# Substitutions in a nanobody designed against an actinomycete cupin domain

Target, a cupin domain from Actinomycetes: MVSFLGRRSVGAVVVPPAEALDYRPAEWAGALVVVEHGTLEVECANGVGARFEAGAVLTFANVRPRRLLNPGAVPLVLSMVRPTPHRR

Starting nanobody, numbered sequentially rather than by an antibody scheme: QVQLVESGGALVQPGGSLRLSCAASGFTFSSYAMRWYRQAPGKEREWVAGMNDNSDKASYEDSVKGRFTISRDDARNTVYLQMNSLKPEDTAVYYCNVFVDRSYWGQGTQVTVSS

In silico complex, binder last:
């Protein structure tokens, strides 16, 4: 449901078990990301990584991820809240 | 400490097969997802295949599906990549990867597919 209090959109992404998803800044930068189910691993270019469990809330605003990965046996479900695009 | 050692890379002809091995130590092997990556000259390292932390699910990058198989032997702390129907575009250094408290990588093993 899109909130009319502040121009925002809400989406969801599912990453099947063991799968990797390439990070695309156009999709994820500026989004608030919630781990709804499963475990998220974030891979960064310099080999540094981080792991987030269900309930975590994060943003990629100041990091350079390369991939988002599901190390677990259940689907990884991520919710995204983004500002709705408006004039430049 | 966490160590990963890849082996089995070789020069092969197109259509050939190879089996890569990655010997792991320094962590509880059976509790962690294991992954294969590759890096071709002049390219970024890319994910190839992964096996989840419960060893019951495997996933593959689209260009290798049906040709590559990831497997693991928990008794030997080893993960494998069986590569069939090899193509010149599979030429790369292949790396084994695990995330324990951070990401760990092996030294890589060179696979060259050339006529």

All structures and effects on binding described here were computed, not measured, and may be mistaken.

## 1. Asp53Ser/Ala58Leu

The double mutant ranked far lower than the starting nanobody, which remained the template, the leading design on which each mutant was built. In CDR2, Asp53 had formed a salt bridge with target Arg51 and a main-chain hydrogen bond with target Pro71, while Ala58 only grazed target Ala18. Serine cannot form a salt bridge, but the mutant had no reliable binding pose, and neither substitution could be blamed individually.

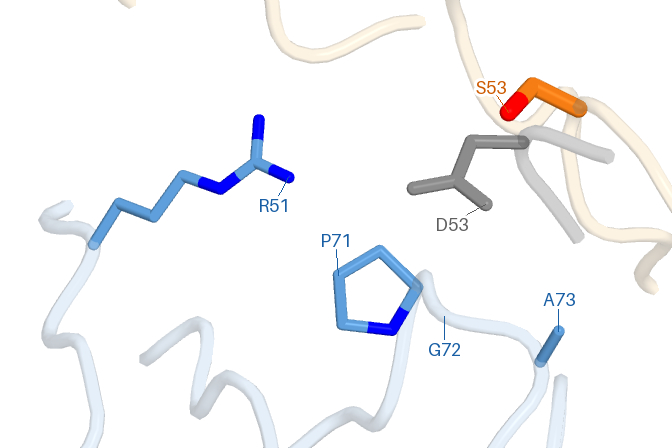
Asp53Ser, overlaid on the template's pose near target Arg51, Pro71 and Gly72, with the old side chain in gray, the new in orange and target residues in blue. Dashes in these pictures mark polar contacts in a single prediction; some don't hold up in repeat predictions, and the text doesn't count them.

## 2. Asn52Asp

Asn52Asp was expected to hurt severely. The CDR2 asparagine had rested against target Ala18 and Gly72, whereas the mutant could not be placed with confidence. Because aspartate is almost identical in shape, the likely problem was its charge or the loss of the amide's hydrogen-bond donor.

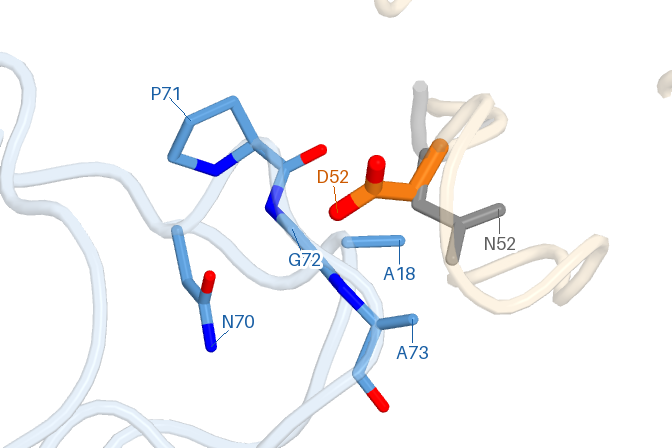
Asn52Asp, overlaid on the template's pose beside target Ala18, Pro71 and Gly72.

## 3. Asp53Val/Ser59Leu

This mutant was expected to be a much weaker binder, and its position on the target was uncertain. Valine removed the charge that had paired with target Arg51. Leucine removed the hydroxyl of CDR2 Ser59, a residue that had hydrogen-bonded to the backbone of target Pro17 and lain against target Glu19. Either loss could have mattered.

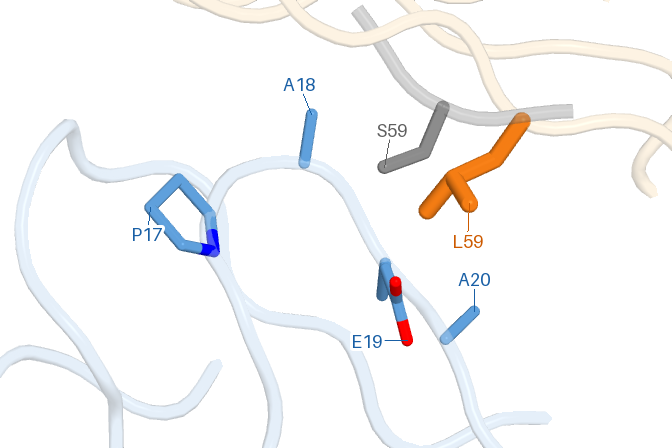
Ser59Leu with target Pro17, Ala18, Glu19 and Ala20.

## 4. Gly50Asp

With Gly50Asp, the modelled interface deteriorated sharply, leaving no dependable pose. Gly50, in CDR2, had made only marginal contact with target Ala18. An aspartate here would probably be partly buried beside target Ala18 and Leu69, whose nonpolar side chains could not compensate for stripping water from a carboxylate.

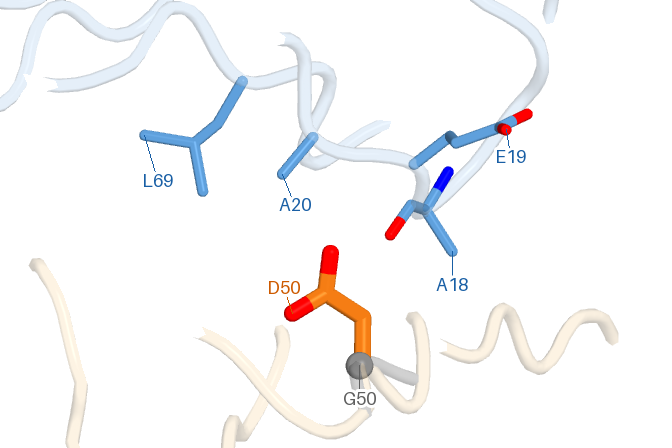
Gly50Asp, overlaid on the template's pose near target Ala18 and Leu69.

## 5. Asn52Lys

The Asn52Lys mutant ranked far below the template and had no convincing pose. A long, positive side chain thus did no better than a short, negative one. The site beside target Ala18 and Gly72 may have lacked both room for lysine and a partner for its charge.

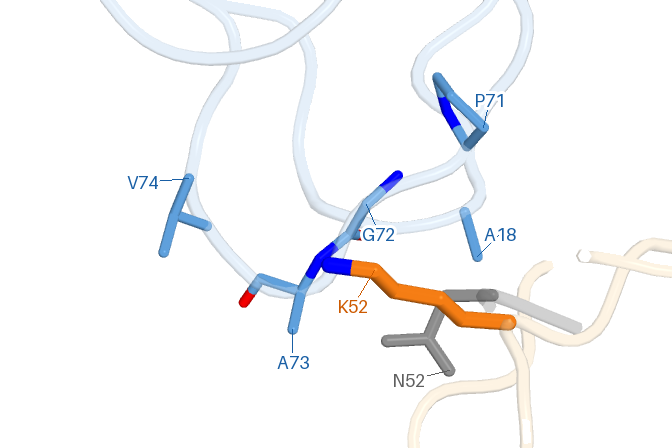
Asn52Lys, overlaid on the template's pose near target Ala18, Gly72 and Ala73.

## 6. Asn52Leu

Asn52Leu was also expected to weaken binding greatly, and no trustworthy complex emerged. Leucine is neutral and close to asparagine in size, so charge alone could not explain the sensitivity of this position. The flat, polar amide itself seemed to matter, either against target Ala18 and Gly72 or in shaping CDR2.

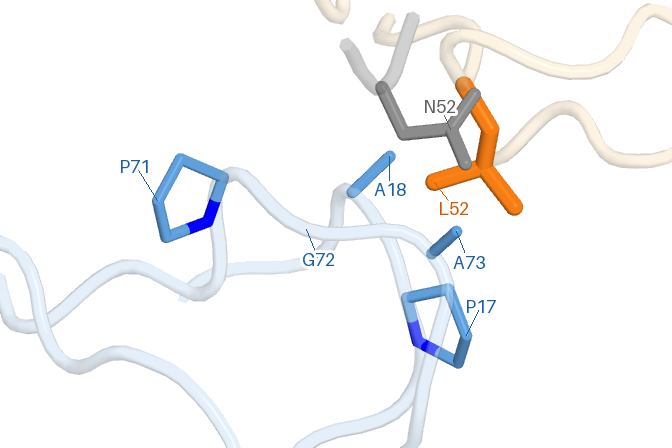
Asn52Leu with target Ala18, Pro71 and Gly72.

## 7. Arg35Lys/Ala58Trp

The Arg35Lys/Ala58Trp mutant was expected to be a stronger binder and became the new template. In CDR1, Lys35 kept the arginine's salt bridge with target Glu41 but gave up its contact with target Leu69. Trp58, like the alanine before it, hardly reached target Ala18.

The gains lay elsewhere: the nanobody's Asn52 and Trp105 formed hydrogen bonds to the backbone of target Gly72 and Gly47, respectively. Meanwhile, Asp53 lost its salt bridge with target Arg51, and the Ser59 hydrogen bond moved to the backbone of target Ala18. The nanobody appeared to have settled a little differently, though which substitution caused this was unresolved.

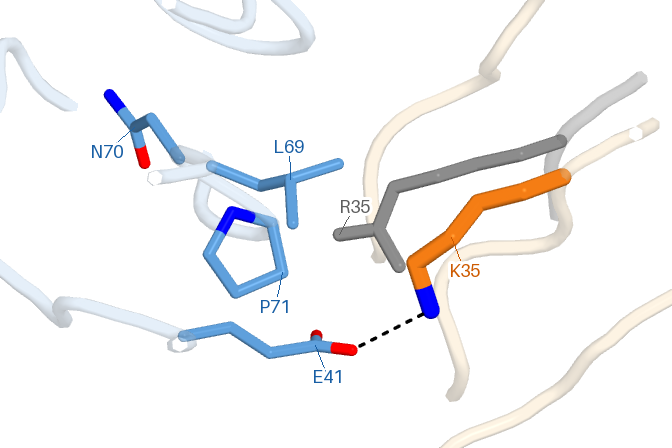
Arg35Lys with target Glu41, Leu69 and Pro71.

## 8. Asp53Tyr/Ser59His

This pair ranked far lower than the new template and was discarded. Asp53 had lain against target Gly72, with its main chain bonded to target Pro71, and Ser59 had sat beside target Glu19 while bonding to target Ala18. Rings at these positions may have crowded the close approach to the target backbone, but without a credible pose this remained conjecture.

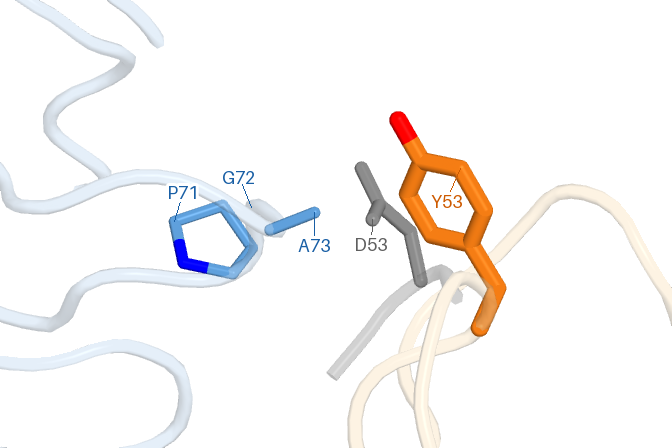
Asp53Tyr, overlaid on the template's pose near target Pro71, Gly72 and Ala73.

## 9. Gly50Leu

The modelled interface improved with Gly50Leu, which was carried forward. Where glycine had scarcely reached target Ala18, leucine nestled against both Ala18 and Leu69 of the target. Framework Glu44 also made closer contact with target Arg66. Together with the aspartate in mutant 4, this suggested that position 50 faced a gap best filled by a nonpolar side chain.

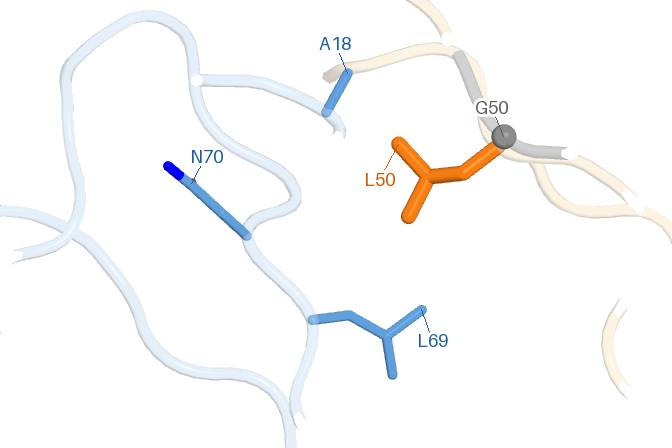
Gly50Leu with target Ala18, Leu69 and Asn70.

## 10. Ser103Tyr

Ser103Tyr was expected to help and joined the template. The CDR3 serine had only brushed target Gly47 and Gly49. Tyrosine spread across target Glu41, Glu43, Val48 and Gly49 and hydrogen-bonded to Glu41, although the nanobody's Phe99 lost contact with that glutamate. Tyrosine probably suited this strand surface because its ring could cover it while its hydroxyl donated a hydrogen bond to an acid.

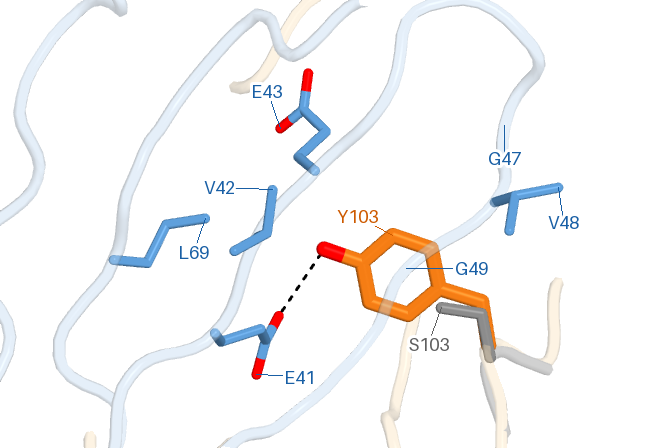
Ser103Tyr with target Glu41, Glu43, Val48 and Gly49.

## 11. Tyr103Asp

Tyr103Asp was expected to give a much weaker binder, so tyrosine was retained. Aspartate touched only target Val48, losing the hydrogen bond and the broad coverage. The nanobody also lost the Trp105 hydrogen bond to target Gly47 and packing by Glu44 and Phe99. Besides being too small, aspartate was probably repelled by target Glu41 and Glu43.

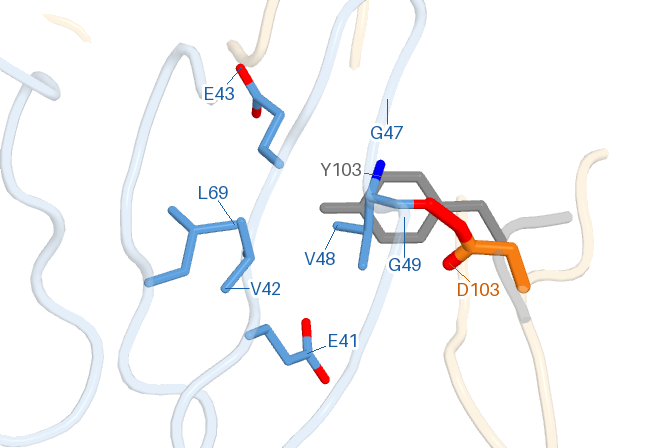
Tyr103Asp with target Glu41, Glu43, Val48 and Gly49.

## 12. Asn52Glu

The modelled interface deteriorated badly with Asn52Glu, and the pose became unreliable. In this template, Asn52 both touched target Ala18 and Gly72 and hydrogen-bonded to the Gly72 backbone. A longer side chain that was charged and lacked a donor was unlikely to reproduce that fit, consistent with the earlier substitutions here.

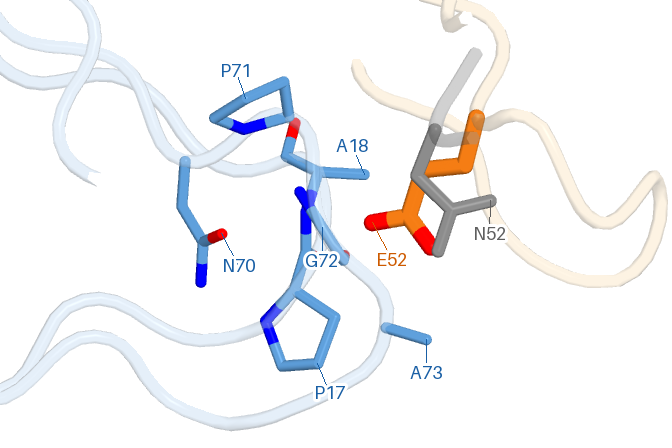
Asn52Glu, overlaid on the template's pose near target Ala18, Pro71 and Gly72.

## 13. Phe99Trp

The Phe99Trp mutant ranked about level with the template and was not adopted. Tryptophan covered the same target residues as the CDR3 phenylalanine, Gly49, Ala50 and Arg51, while the nanobody's Leu50 lost contact with target Leu69. The site evidently accepted a larger aromatic ring but offered it no new partner.

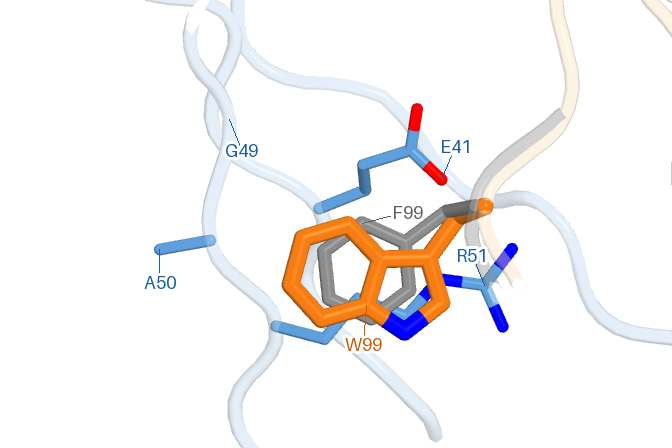
Phe99Trp with target Gly49, Ala50 and Arg51.

## 14. Asp53Glu/Ser59Val

These substitutions together were expected to hurt. Glu53 preserved the main-chain bond to target Pro71 and the contact with target Gly72. Val59 touched target Ala18 but lost the serine's hydrogen bond to it and the contact with target Glu19. The nanobody's Glu44, Trp47 and Asn52 also lost packing against target Arg66, Ala20 and Gly72, respectively. The missing hydroxyl was a plausible cause, although the valine was not tested alone.

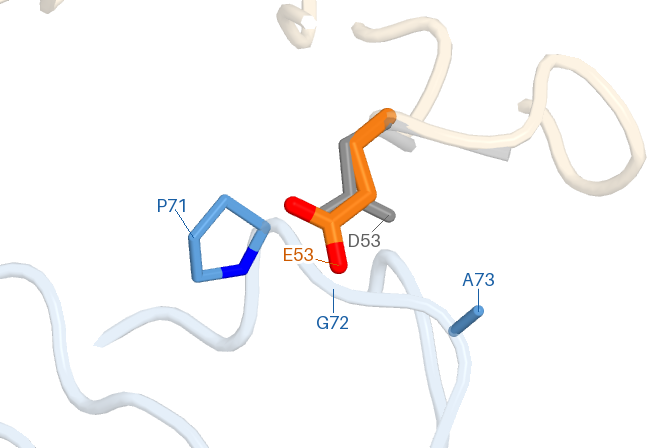
Asp53Glu with target Pro71, Gly72 and Ala73.

## 15. Asp53Tyr

On its own, Asp53Tyr ranked lower than the template. Tyrosine lay against target Gly72 and Ala73, but the main-chain hydrogen bond to target Pro71 disappeared, and the neighbouring nanobody residue Asn54 lost contact with Ala73. The ring may have nudged CDR2 out of position. The decline was milder than in mutant 8, hinting that Ser59His had added to the damage there, although the templates differed.

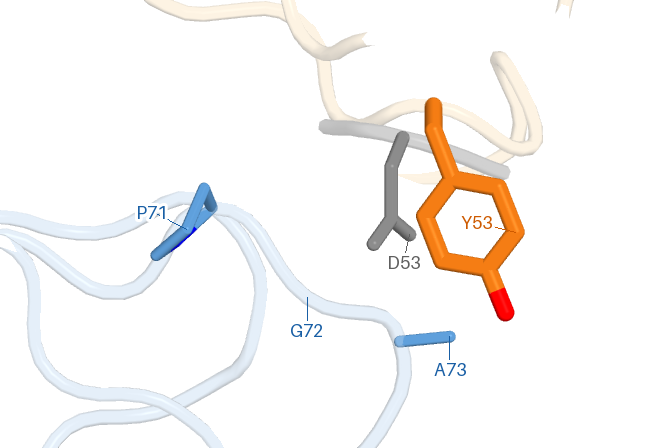
Asp53Tyr with target Pro71, Gly72 and Ala73.

## 16. Ser59Glu

The Ser59Glu mutant was expected to be a far weaker binder and could not be positioned reliably. Glutamate removed the hydroxyl suited to bonding with the backbone of target Ala18 and would have brought a negative charge near target Glu19. Repulsion may have contributed, but every mutant that replaced Ser59 had ranked lower, suggesting a more general preference for a small hydrogen-bond donor.

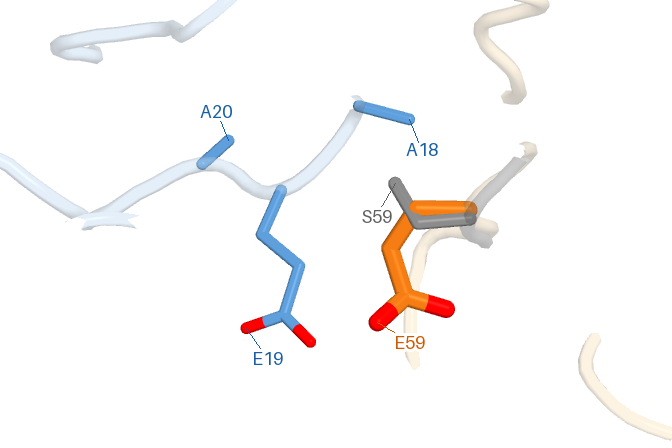
Ser59Glu with target Ala18, Glu19 and Ala20.

## 17. Asn52Tyr/Tyr103Asp

Combining Asn52Tyr with Tyr103Asp made the modelled interface deteriorate drastically. The pair removed the amide beside target Gly72 and the ring that had covered target Glu41 and Glu43. Tyr103Asp alone had been very damaging but still gave a defined complex. This mutant did not, suggesting that the bulky Tyr52 was an additional burden.

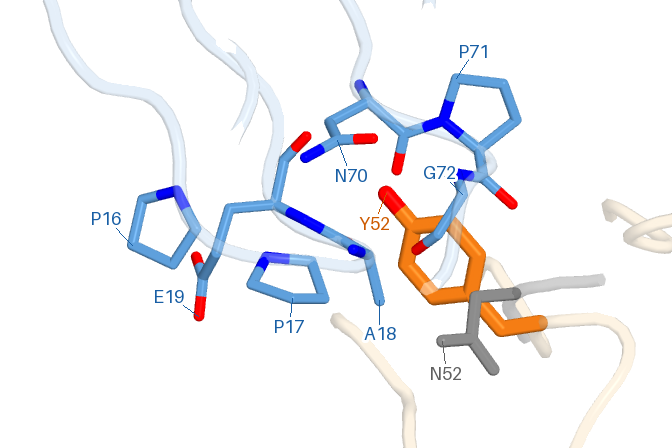
Asn52Tyr, overlaid on the template's pose near target Pro17, Ala18 and Gly72.

## 18. Leu50Arg/Phe99Gln

The Leu50Arg/Phe99Gln mutant ranked far lower, leaving the template unchanged. Arg50 kept contact with target Ala18 and hydrogen-bonded to its backbone, but it lost target Leu69 and came close to the like charge of target Arg67. Gln99 still touched target Ala50 and Arg51 but exchanged target Gly49 for Glu41. The nanobody's Glu44, Trp47 and Ser59 lost packing too. Repulsion and the loss of nonpolar surface probably outweighed the new hydrogen bond, though the two substitutions could not be assessed separately.

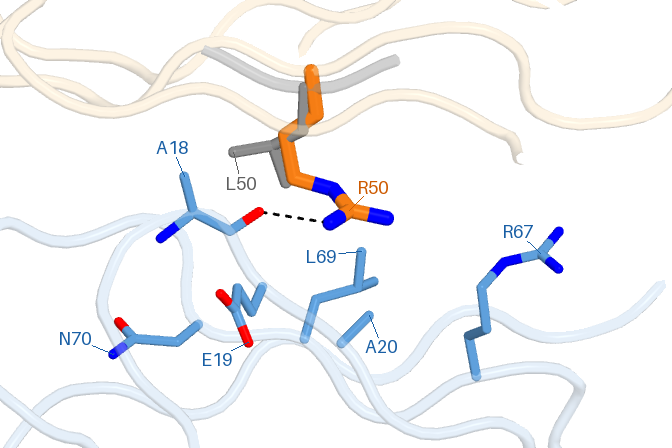
Leu50Arg with target Ala18, Arg67 and Leu69.

## The final design

The best design was mutant 10, carrying Arg35Lys/Gly50Leu/Ala58Trp/Ser103Tyr. It ranked far higher than the starting nanobody, and its interface was predicted with confidence.

Final sequence: QVQLVESGGALVQPGGSLRLSCAASGFTFSSYAMKWYRQAPGKEREWVALMNDNSDKWSYEDSVKGRFTISRDDARNTVYLQMNSLKPEDTAVYYCNVFVDRYYWGQGTQVTVSS

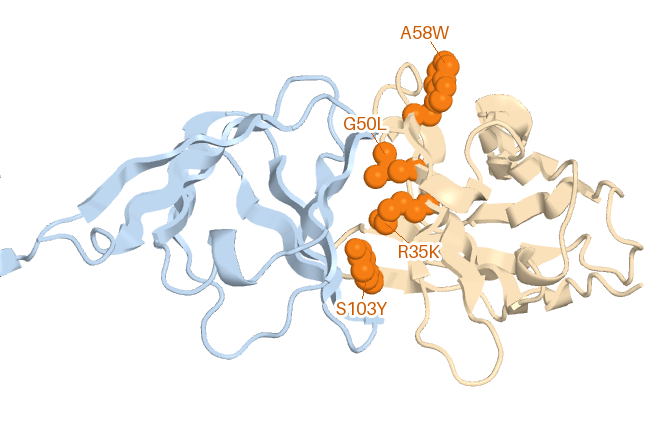
The final complex, with the target in pale blue, the nanobody in pale orange and side chains that differ from the start as orange spheres.

## What the target wants from a binder

The predictions favored a nonpolar side chain at nanobody position 50, where leucine reached target Ala18 and Leu69, and tyrosine at 103, covering the acidic strand surface and bonding to target Glu41. That glutamate also paired with a positive residue at nanobody position 35. Lysine there was favored together with Trp58, but their separate contributions were unknown. At position 99, phenylalanine and tryptophan served about equally against target Gly49, Ala50 and Arg51.

Along the target backbone, the models preferred the compact polar residues of CDR2: Asn52 bonded to target Gly72, Asp53 with its main chain bonded to target Pro71, and Ser59 bonded to target Ala18. The nanobody framework added contacts that were never tested by substitution, with Tyr37 at target Glu43, Glu44 and Arg45 at target Arg66, Trp47 at target Ala20 and Arg67, and Trp105 at target Gly47.

The predictions argued against replacing the nanobody's Asn52 or Ser59, placing a bulky ring at 53, introducing a charge at 50, or putting an acid at 59 or 103, next to the target's glutamates.